The target was ribonuclease K6 from Saimiri sciureus.

Target sequence: IPKHLTKARWFEIQHIRPSPLQCNRAMNGINNYTQHCKPQNTFLHDSFQNVAAVCDLLSITCKNGYHNCHQSLKPVNMTDCRLTSGSYPQCRYSTAAQYKLFIIACEPPQKSDPPYNLVPVHLDSIL

Starting antibody Fv, with each chain numbered sequentially: VH: QVQLVQSGAEVKKPGASVKVSCKAFGYTFTKHEMHWVRQAPGQGLEWVGWINGNNGETNYAQKFQGRVTMTRDTSISTAYMELSRLRSDDTAVYYCARESRGPYEIDIWGQGTMVTVSS VL: DIQMTQSPSSVSASVGDRVTIACRASESIDRFLNWYQQRPGKAPQLLIYAADHLHSGVPSRFSGSGSGTDFTLTINSLQPEDFATYYCQQFGKTTRTFGGGTKLEIK

Predicted structure:
Amino acid sequence: IPKHLTKARWFEIQHIRPSPLQCNRAMNGINNYTQHCKPQNTFLHDSFQNVAAVCDLLSITCKNGYHNCHQSLKPVNMTDCRLTSGSYPQCRYSTAAQYKLFIIACEPPQKSDPPYNLVPVHLDSIL
Amino acid sequence: QVQLVQSGAEVKKPGASVKVSCKAFGYTFTKHEMHWVRQAPGQGLEWVGWINGNNGETNYAQKFQGRVTMTRDTSISTAYMELSRLRSDDTAVYYCARESRGPYEIDIWGQGTMVTVSS
Amino acid sequence: DIQMTQSPSSVSASVGDRVTIACRASESIDRFLNWYQQRPGKAPQLLIYAADHLHSGVPSRFSGSGSGTDFTLTINSLQPEDFATYYCQQFGKTTRTFGGGTKLEIK
């Protein structure tokens, strides 16, 4: 996680884009923080507030064995970005639209996060 | 009014089984996990396991694997814990307790059910 | 299962004292730790969640800190109503584990 970002803010930067996008441009915002080409990334086309509301649903087990994951009730539009060529800073991605369910990990908010009961911190999977 | 009401005290002999019930009131049972926690007289809290109120998925403490079975009946908002092959050191008060939907704390406790195992 | 080691097992202190209770996890549990207070004859009640978040209605003299494996509950200016047993509880994996408890006795 980049310095001075909360887990929730980093989740938002990586995974929340309300409008459809082109991956080559959108991935710059992530790759500039990490100084490398992220191999794969999914952007959810919804608001942070709507995605965070999924944290209010019953918890399920995450891939990593923690039990702080939550599955969306309805599919959302999303974009799958996959690295096809290049090296940082010239990362080239394929762009694929999808309409799927998602699973997120949630945690209690940090001081600078929105004052929700829980905030999303990780995108666990797409279904 | 949110509350959990448990079945009454039980006296059992070693080797027997006990089944404790926990009926939920005042909330949507299927939106929460239900935990079972026991406390031997004068001792600390010991987690037994949880059951998902919606799909019935369970997870048990390693110590109780093979001896405990947790079930639920969503039509009557009731969770059950059955402990088999009882020993004298299973004597304890057994609590059911609801996990909140955030921030993952155990927030509502039943009144407890005393289970006494003696010859 | 993650082991939770709590110390001391008991402490005797006077009203107005500062008391510190420690809890150690056998593996990293990030901030996934709660603190509970249990008064004699009562069910436990939540004090602190996620290591350092004060539960609603809990007096500000209670505070929590720590992450990873080492956690601390602090009670500043101990009051008579604080006589109770305190438990840490981890929720880092699918199982849950309570610490052994710390009995706080007020002189």
């Amino acid at each position: 996680i980049p310095k001075h970002l909360t887990k929730a803010r980093w989740f938002e930067i990586q995974h929340i884009r309300p409008s459809p996008l082109q991956c080559n441009r959108a991935m710059n915002g992530i790759n500039n923080y990490t100084q490398h080409c992220k191999p794969q990334n999914t952007f959810l086309h919804d608001s942070f507030q709507n995605v965070a509301a999924v944290c209010d649903l019953l918890s399920i087990t995450c891939k990593n064995g923690y039990h702080n994951c939550h599955q969306s009730l309805k599919p959302v539009n999303m974009t799958d970005c996959r690295l096809t060529s290049g090296s940082y800073p010239q990362c080239r991605y394929s762009t694929a639209a999808q309409y799927k369910l998602f699973i997120i990990a949630c945690e209690p908010p940090q001081k600078s996060d929105p004052p929700y009961n829980l905030v999303p911190v990780h995108l666990d999977s797409i279904l | 009014q949110v509350q959990l009401v448990q079945s009454g005290a039980e006296v059992k002999k070693p080797g027997a089984s006990v089944k404790v019930s926990c009926k939920a009131f005042g909330y949507t049972f299927t939106k929460h996990e239900m935990h079972w926690v026991r406390q031997a007289p004068g001792q600390g809290l010991e987690w037994v396991g949880w059951i998902n109120g919606n799909n019935g998925e369970t997870n048990y403490a390693q110590k109780f694997q093979g001896r405990v079975t947790m079930t639920r009946d969503t039509s009557i908002s009731t969770a059950y814990m059955e402990l088999s092959r009882l020993r004298s050191d299973d004597t304890a008060v057994y609590y059911c307790a609801r996990e909140s939907r955030g921030p993952y704390e155990i927030d509502i406790w039943g009144q407890g059910t005393m289970v006494t195992v003696s010859s | 299962d993650i082991q939770m080691t709590q110390s001391p097992s008991s402490v005797s202190a006077s009203v107005g004292d500062r008391v510190t209770i420690a809890c150690r996890a056998s593996e990293s549990i990030d901030r996934f730790l709660n603190w509970y207070q249990q008064r004699p004859g009562k069910a436990p009640q939540l004090l602190i969640y996620a290591a350092d978040h004060l539960h609603s209605g809990v007096p500000s003299r209670f505070s929590g800190s720590g992450s990873g494996t080492d956690f601390t509950l602090t009670i500043n200016s101990l009051q008579p109503e604080d006589f109770a047993t305190y438990y840490c509880q981890q929720f880092g994996k699918t199982t849950r584990t309570f610490g052994g408890g710390t009995k706080l006795e007020i002189k």

All structures were computer models, and the effects on binding were predicted from them rather than measured.

## Design 1: heavy-chain R101P, light-chain H53R

Heavy-chain R101 hydrogen-bonded to the backbone of target D56, and light-chain H53 to that of target P109. With R101P and H53R, the design was predicted to perform on a par with the starting Fv, which remained the parent, the best design so far.

The proline rested against target D56, while the arginine bonded to the backbone of target P109 and Q110. Contacts gained and lost across the interface may have cancelled out.

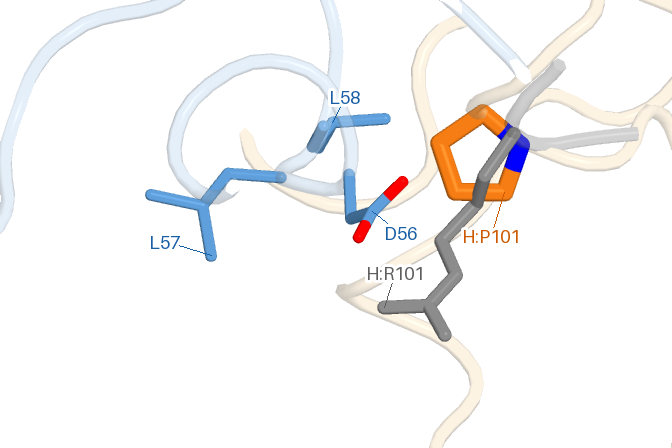
Heavy-chain R101P, with the old side chain gray, the new one orange, and target D56, L57 and L58 blue. Dashes in these pictures mark polar contacts in a single prediction; the text goes by what most predictions agree on, which may be fewer bonds.

## Design 2: heavy-chain E33D, light-chain S28Y

Heavy-chain E33 lay against target H67 and hydrogen-bonded to it, while light-chain S28 grazed target Y66. The replacements were predicted to make a poorer binder.

No reliable pose emerged. Aspartate may have been too short to reach the histidine, but the bulky tyrosine could equally have been responsible.

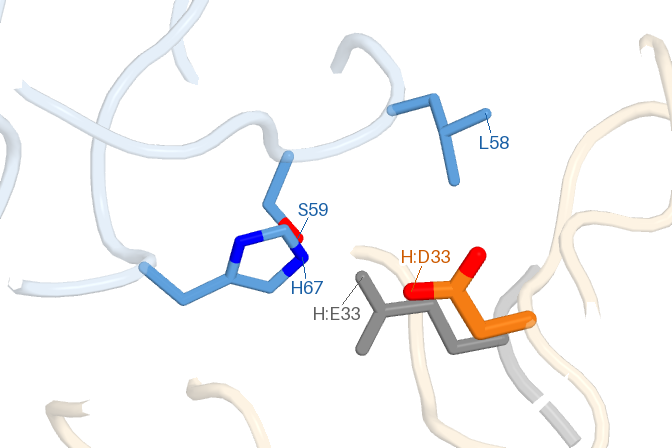
Heavy-chain E33D with target L58, S59 and H67.

## Design 3: light-chain A50W and H53R

Light-chain A50 sat against target P108, and light-chain H53 bonded to the backbone of target P109. Replacing both brought a large gain in predicted affinity, and this design became the parent.

The arginine kept the backbone bond, and the tryptophan covered target E107 as well as P108. Its broad ring probably buried surface that alanine could not reach, although this pair alone could not assign the credit.

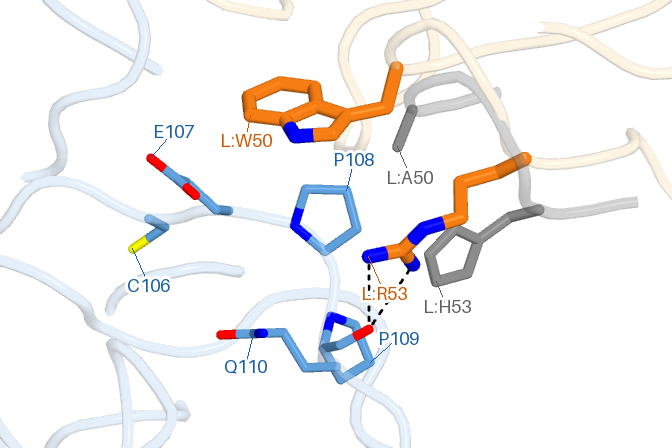
Light-chain A50W and H53R with target E107, P108 and P109.

## Design 4: light-chain K93G

Light-chain K93, in CDR-L3, hydrogen-bonded to the backbone of target N64. The glycine form was predicted to perform worse than the parent.

Glycine only brushed target G65, Y66 and H67. Removing the side chain cost the bond and may also have loosened the loop.

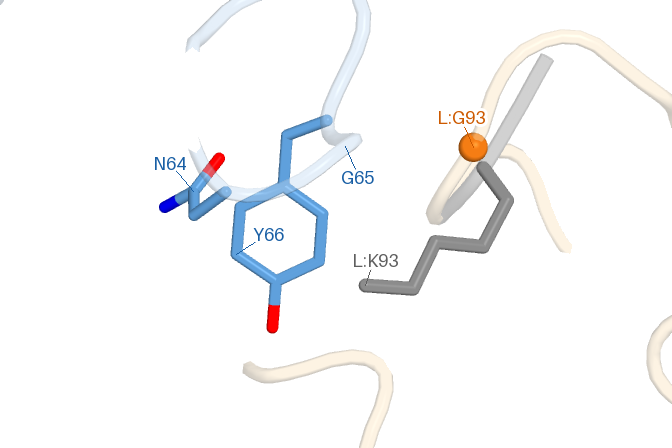
Light-chain K93G with target N64, G65 and Y66.

## Design 5: heavy-chain Y104S, light-chain S28V

Heavy-chain Y104 nestled among target N68, H70 and L118 and hydrogen-bonded to that histidine. Light-chain S28 scarcely met target Y66. Together, the replacements were expected to weaken binding.

Serine bonded to target S59 but lost the ring's packing, while valine stayed peripheral. The missing ring was the likelier cause, though it was not tested alone.

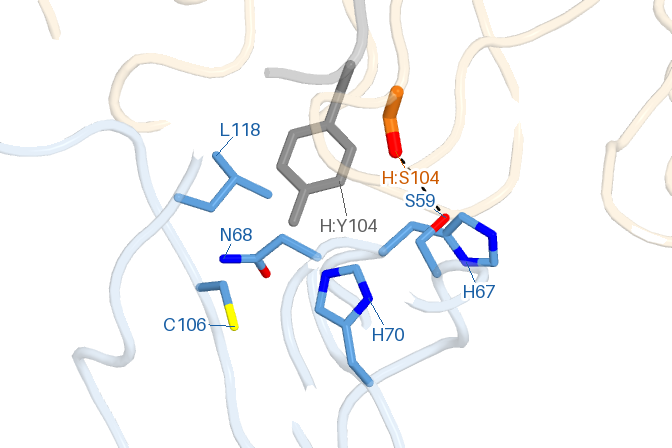
Heavy-chain Y104S with target S59, N68, H70 and L118.

## Design 6: heavy-chain R101P, light-chain R53Y

Both arginines bonded to the target backbone, heavy-chain R101 at D56 and light-chain R53 at P109. Replacing them gave a loss in computed affinity.

Tyrosine kept its bond and leaned on target P108, whereas proline made only glancing contact. The added packing apparently did not make up for removing the arginines.

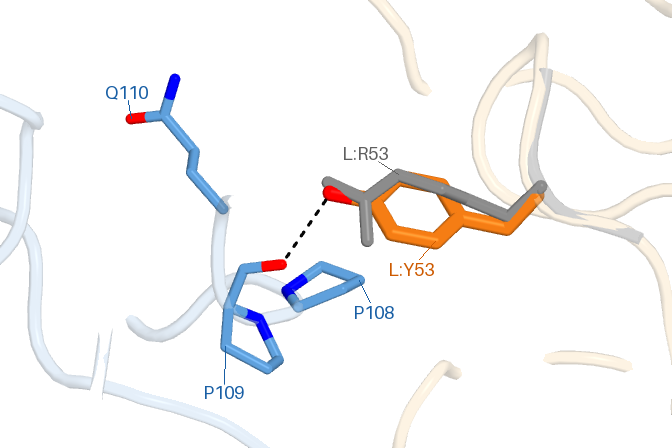
Light-chain R53Y with target P108, P109 and Q110.

## Design 7: light-chain W50A

Light-chain W50, which covered target E107 and P108, was returned to alanine. This form was predicted to perform far worse than the parent.

Alanine hardly reached target P108. Because light-chain R53 remained, the comparison isolated the tryptophan and suggested that its packing drove much of the gain in design 3.

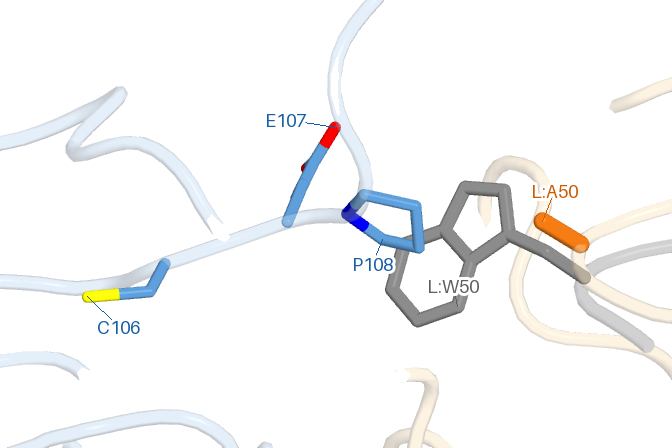
Light-chain W50A with target C106, E107 and P108.

## Design 8: heavy-chain E99S, light-chain R53Y

Heavy-chain E99 had no lasting contact with the target, and light-chain R53 bonded to the backbone of target P109. The replacements were predicted to leave a poorer binder.

Serine made no stable contact, and tyrosine again kept the bond while meeting target P108. Heavy-chain E33 lost its bond to target H67. Both losing designs with R53Y cast suspicion on it, though its own contacts offered no explanation.

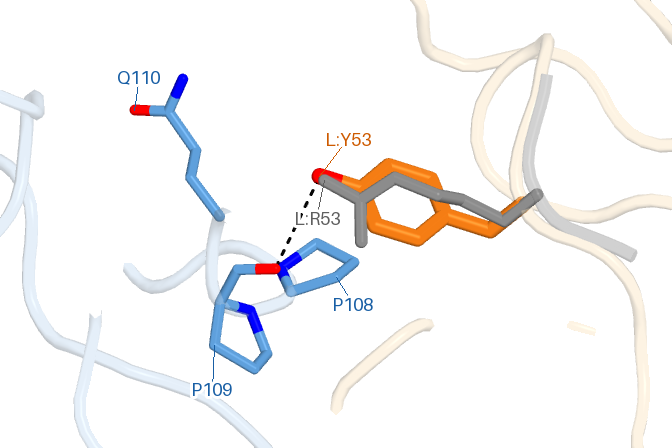
Light-chain R53Y with target P108, P109 and Q110.

## Design 9: heavy-chain R101P, light-chain W50A and T94S

Heavy-chain R101 bonded to the backbone of target D56, light-chain W50 covered target E107 and P108, and light-chain T94 touched target T61. The replacements lowered predicted affinity.

Alanine retained only target P108, and the proline and serine made faint contacts. Losing tryptophan probably hurt again. New bonds from heavy-chain Y104 to the target backbone may have kept the loss smaller than in design 7.

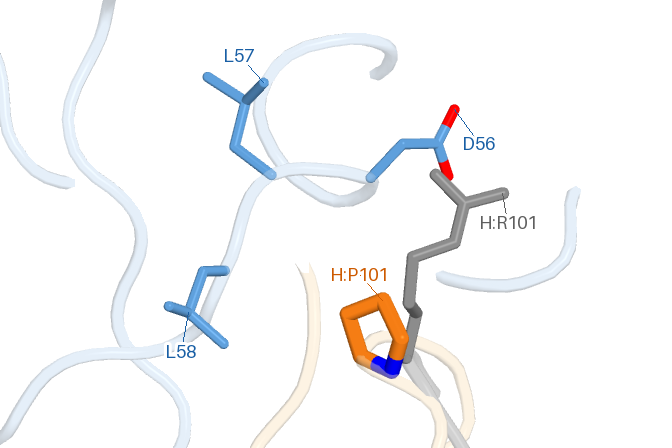
Heavy-chain R101P with target D56, L57 and L58.

## Design 10: heavy-chain Y104F, light-chain K93G

Heavy-chain Y104 packed among target N68, H70 and L118 and bonded to the histidine, while light-chain K93 bonded to the backbone of target N64. The doubly replaced form was predicted to perform far worse than the parent.

Its pose was too uncertain to interpret. The loss exceeded that from K93G alone, suggesting that the tyrosine hydroxyl mattered, at least once the lysine was gone.

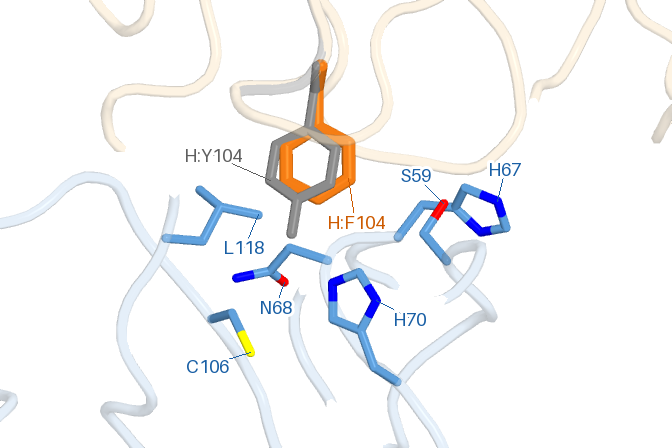
Heavy-chain Y104F with target N68, H70, C106 and L118.

## Design 11: light-chain W50A and R53Y

In CDR-L2, light-chain W50 lay over target E107 and P108, and light-chain R53 bonded to the backbone of target P109. Replacing both was predicted to make a much poorer binder.

Tyrosine preserved the bond, but alanine only skimmed target P108. An aromatic ring at the nearby position apparently could not stand in for the tryptophan.

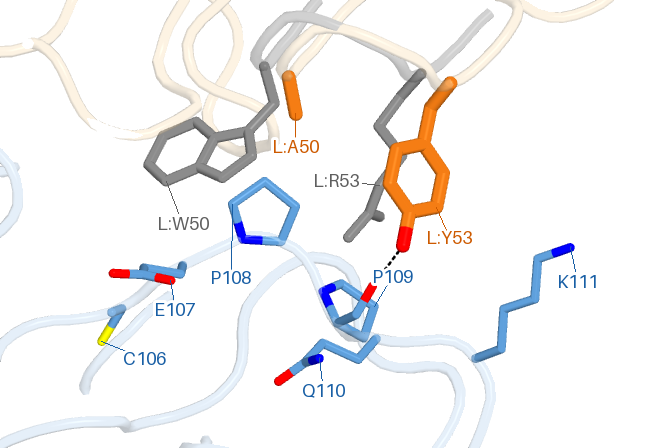
Light-chain W50A and R53Y with target E107, P108 and P109.

## Design 12: heavy-chain R101P, light-chain D30R

Heavy-chain R101 bonded to the backbone of target D56, while light-chain D30 held a negative charge near target E107, also negative. The replacements gave a slight gain in predicted affinity, and both were carried forward.

The new arginine lay against target Y66, and the proline lightly touched the surface around target D56. Relief of charge repulsion was a plausible reason, but neither replacement was tested alone.

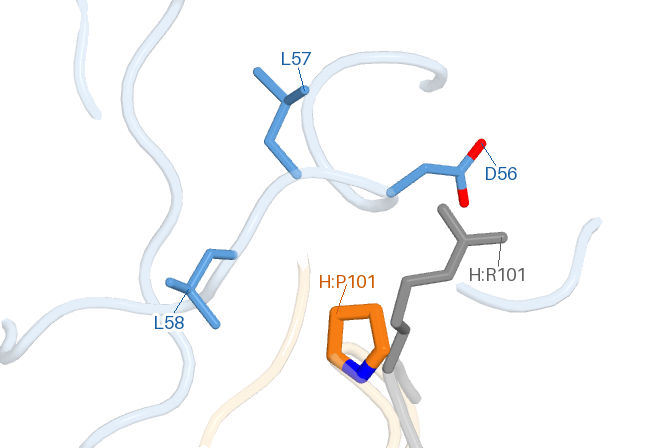
Heavy-chain R101P with target D56, L57 and L58.

## Design 13: heavy-chain G102S, light-chain W50A

The backbone of heavy-chain G102 bonded to target N117, and light-chain W50 covered target E107 and P108. The new form was predicted to perform far worse than the parent.

Serine bonded to target D56 and packed against it and target L118, while alanine kept only target P108. The missing tryptophan probably dominated, obscuring the serine's own effect.

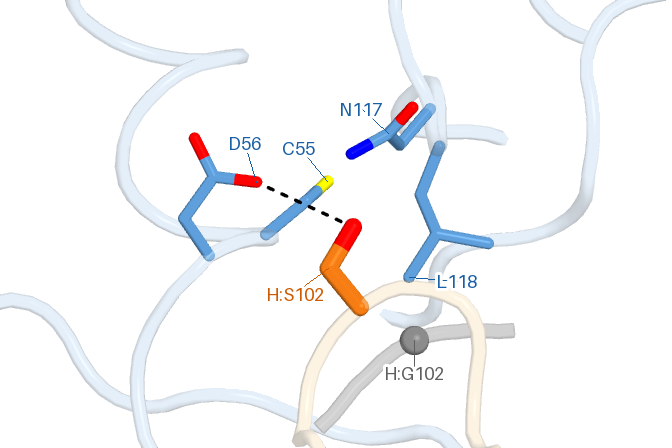
Heavy-chain G102S with target D56, N117 and L118.

## Design 14: heavy-chain E105M, light-chain T95P and R96F

Neither heavy-chain E105 nor light-chain T95 consistently touched the target, and light-chain R96 just grazed target H67. The replacements were predicted to make a better binder, which became the parent.

Phenylalanine packed against target H67, while methionine and proline stayed out of regular contact. An aromatic partner may have suited the histidine, though the other replacements could have helped by shaping the loops.

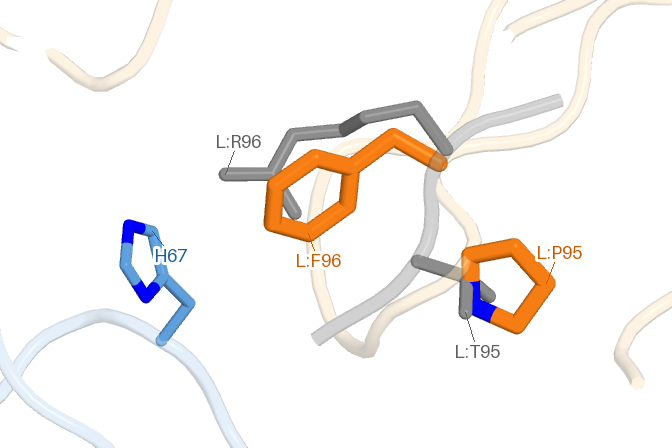
Light-chain R96F and T95P with target H67.

## Design 15: light-chain R53Y, G92V and F96T

Light-chain R53 bonded to the backbone of target P109. Light-chain G92 and F96 engaged target H67 through a backbone bond and packing, respectively. Replacing them brought a loss in computed affinity.

The backbone bonds survived and valine met target Y66, but threonine lost the histidine, as did the hydrogen bond from heavy-chain E33. A looser hold on target H67 probably contributed, possibly alongside R53Y.

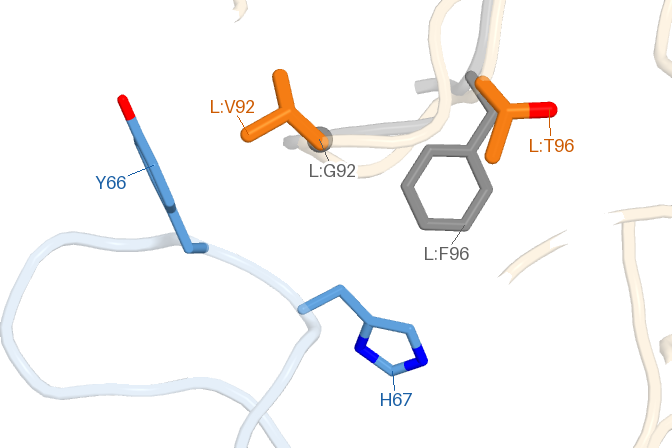
Light-chain G92V and F96T with target Y66 and H67.

## Design 16: heavy-chain E99S

Heavy-chain E99 now brushed target S59 and H67. The serine form was predicted to perform better than the parent and took its place.

Serine made no persistent contact, so the contacts did not explain the gain. It may have avoided the cost of burying a poorly paired charge. In design 8, any benefit could have been masked by R53Y or absent in that earlier parent.

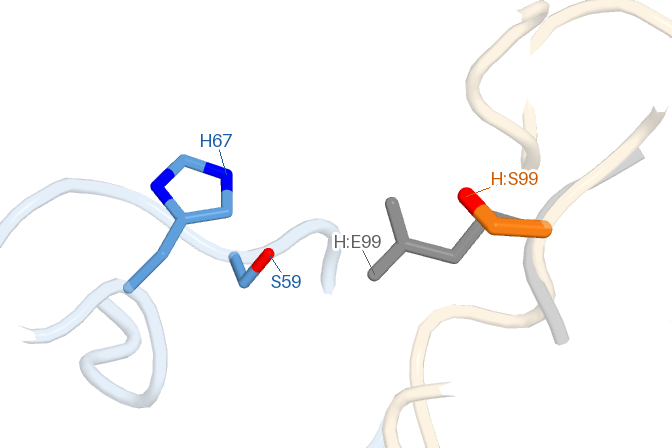
Heavy-chain E99S with target S59 and H67.

## Design 17: heavy-chain T30I, light-chain F32L

Heavy-chain T30 hardly touched target L58, whereas light-chain F32 pressed against target Y66 and N68. The replacements were predicted to leave a poorer binder and were not kept.

Isoleucine remained marginal, and leucine held target Y66 but lost N68. The smaller side chain probably spanned this surface less well, though its effect was not isolated.

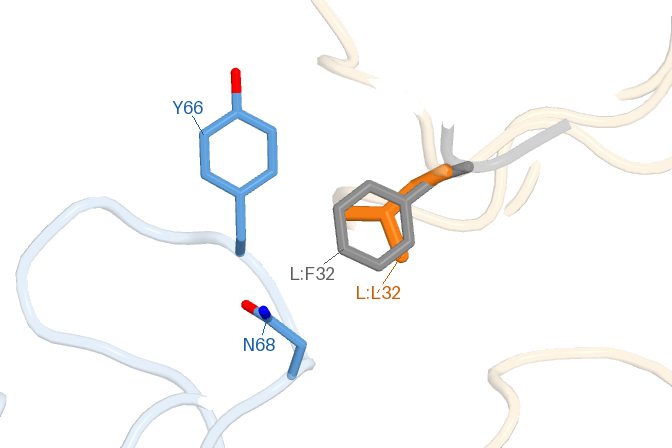
Light-chain F32L with target Y66 and N68.

## The final design

Design 16 was the best overall and was predicted to bind far better than the start. It carried heavy-chain E99S, R101P and E105M, and light-chain D30R, A50W, H53R, T95P and R96F.

Final sequence: VH: QVQLVQSGAEVKKPGASVKVSCKAFGYTFTKHEMHWVRQAPGQGLEWVGWINGNNGETNYAQKFQGRVTMTRDTSISTAYMELSRLRSDDTAVYYCARSSPGPYMIDIWGQGTMVTVSS VL: DIQMTQSPSSVSASVGDRVTIACRASESIRRFLNWYQQRPGKAPQLLIYWADRLHSGVPSRFSGSGSGTDFTLTINSLQPEDFATYYCQQFGKTPFTFGGGTKLEIK

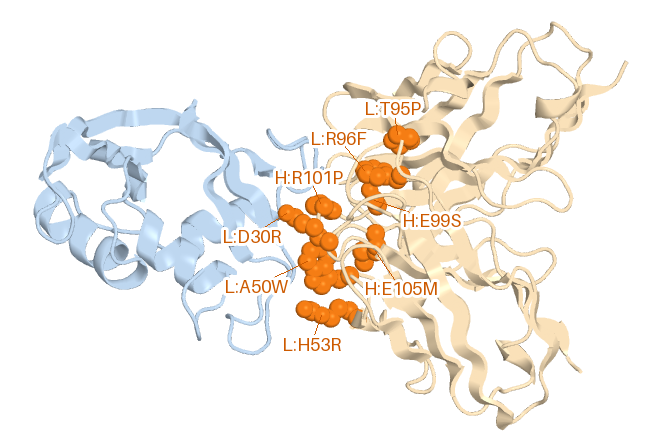
The final complex, with the target pale blue, the binder pale orange, and side chains that differ from the start as orange spheres.

## What the target wanted

The predictions most clearly favored tryptophan at light-chain position 50, over target E107 and P108. Combined replacements also pointed to tyrosine at heavy-chain 104, which in the final model packed around target N68 and L118 and hydrogen-bonded to target H70 and nearby backbone. They likewise pointed to phenylalanines at light-chain 32 and 96, against target Y66 and H67 respectively.

Around these rings, the favored designs kept heavy-chain E33 bonded to target H67, light-chain K93 beside target G65 and Y66, and light-chain R53 at the backbone of target P109. Light-chain R30 finally formed a salt bridge with target E107, and a small, neutral serine was preferred to glutamate at heavy-chain 99.

The predictions argued against alanine at light-chain 50 and glycine at light-chain 93. Less directly, they argued against trimming the other interface aromatics, putting tyrosine at light-chain 53, or placing a negative charge beside target E107.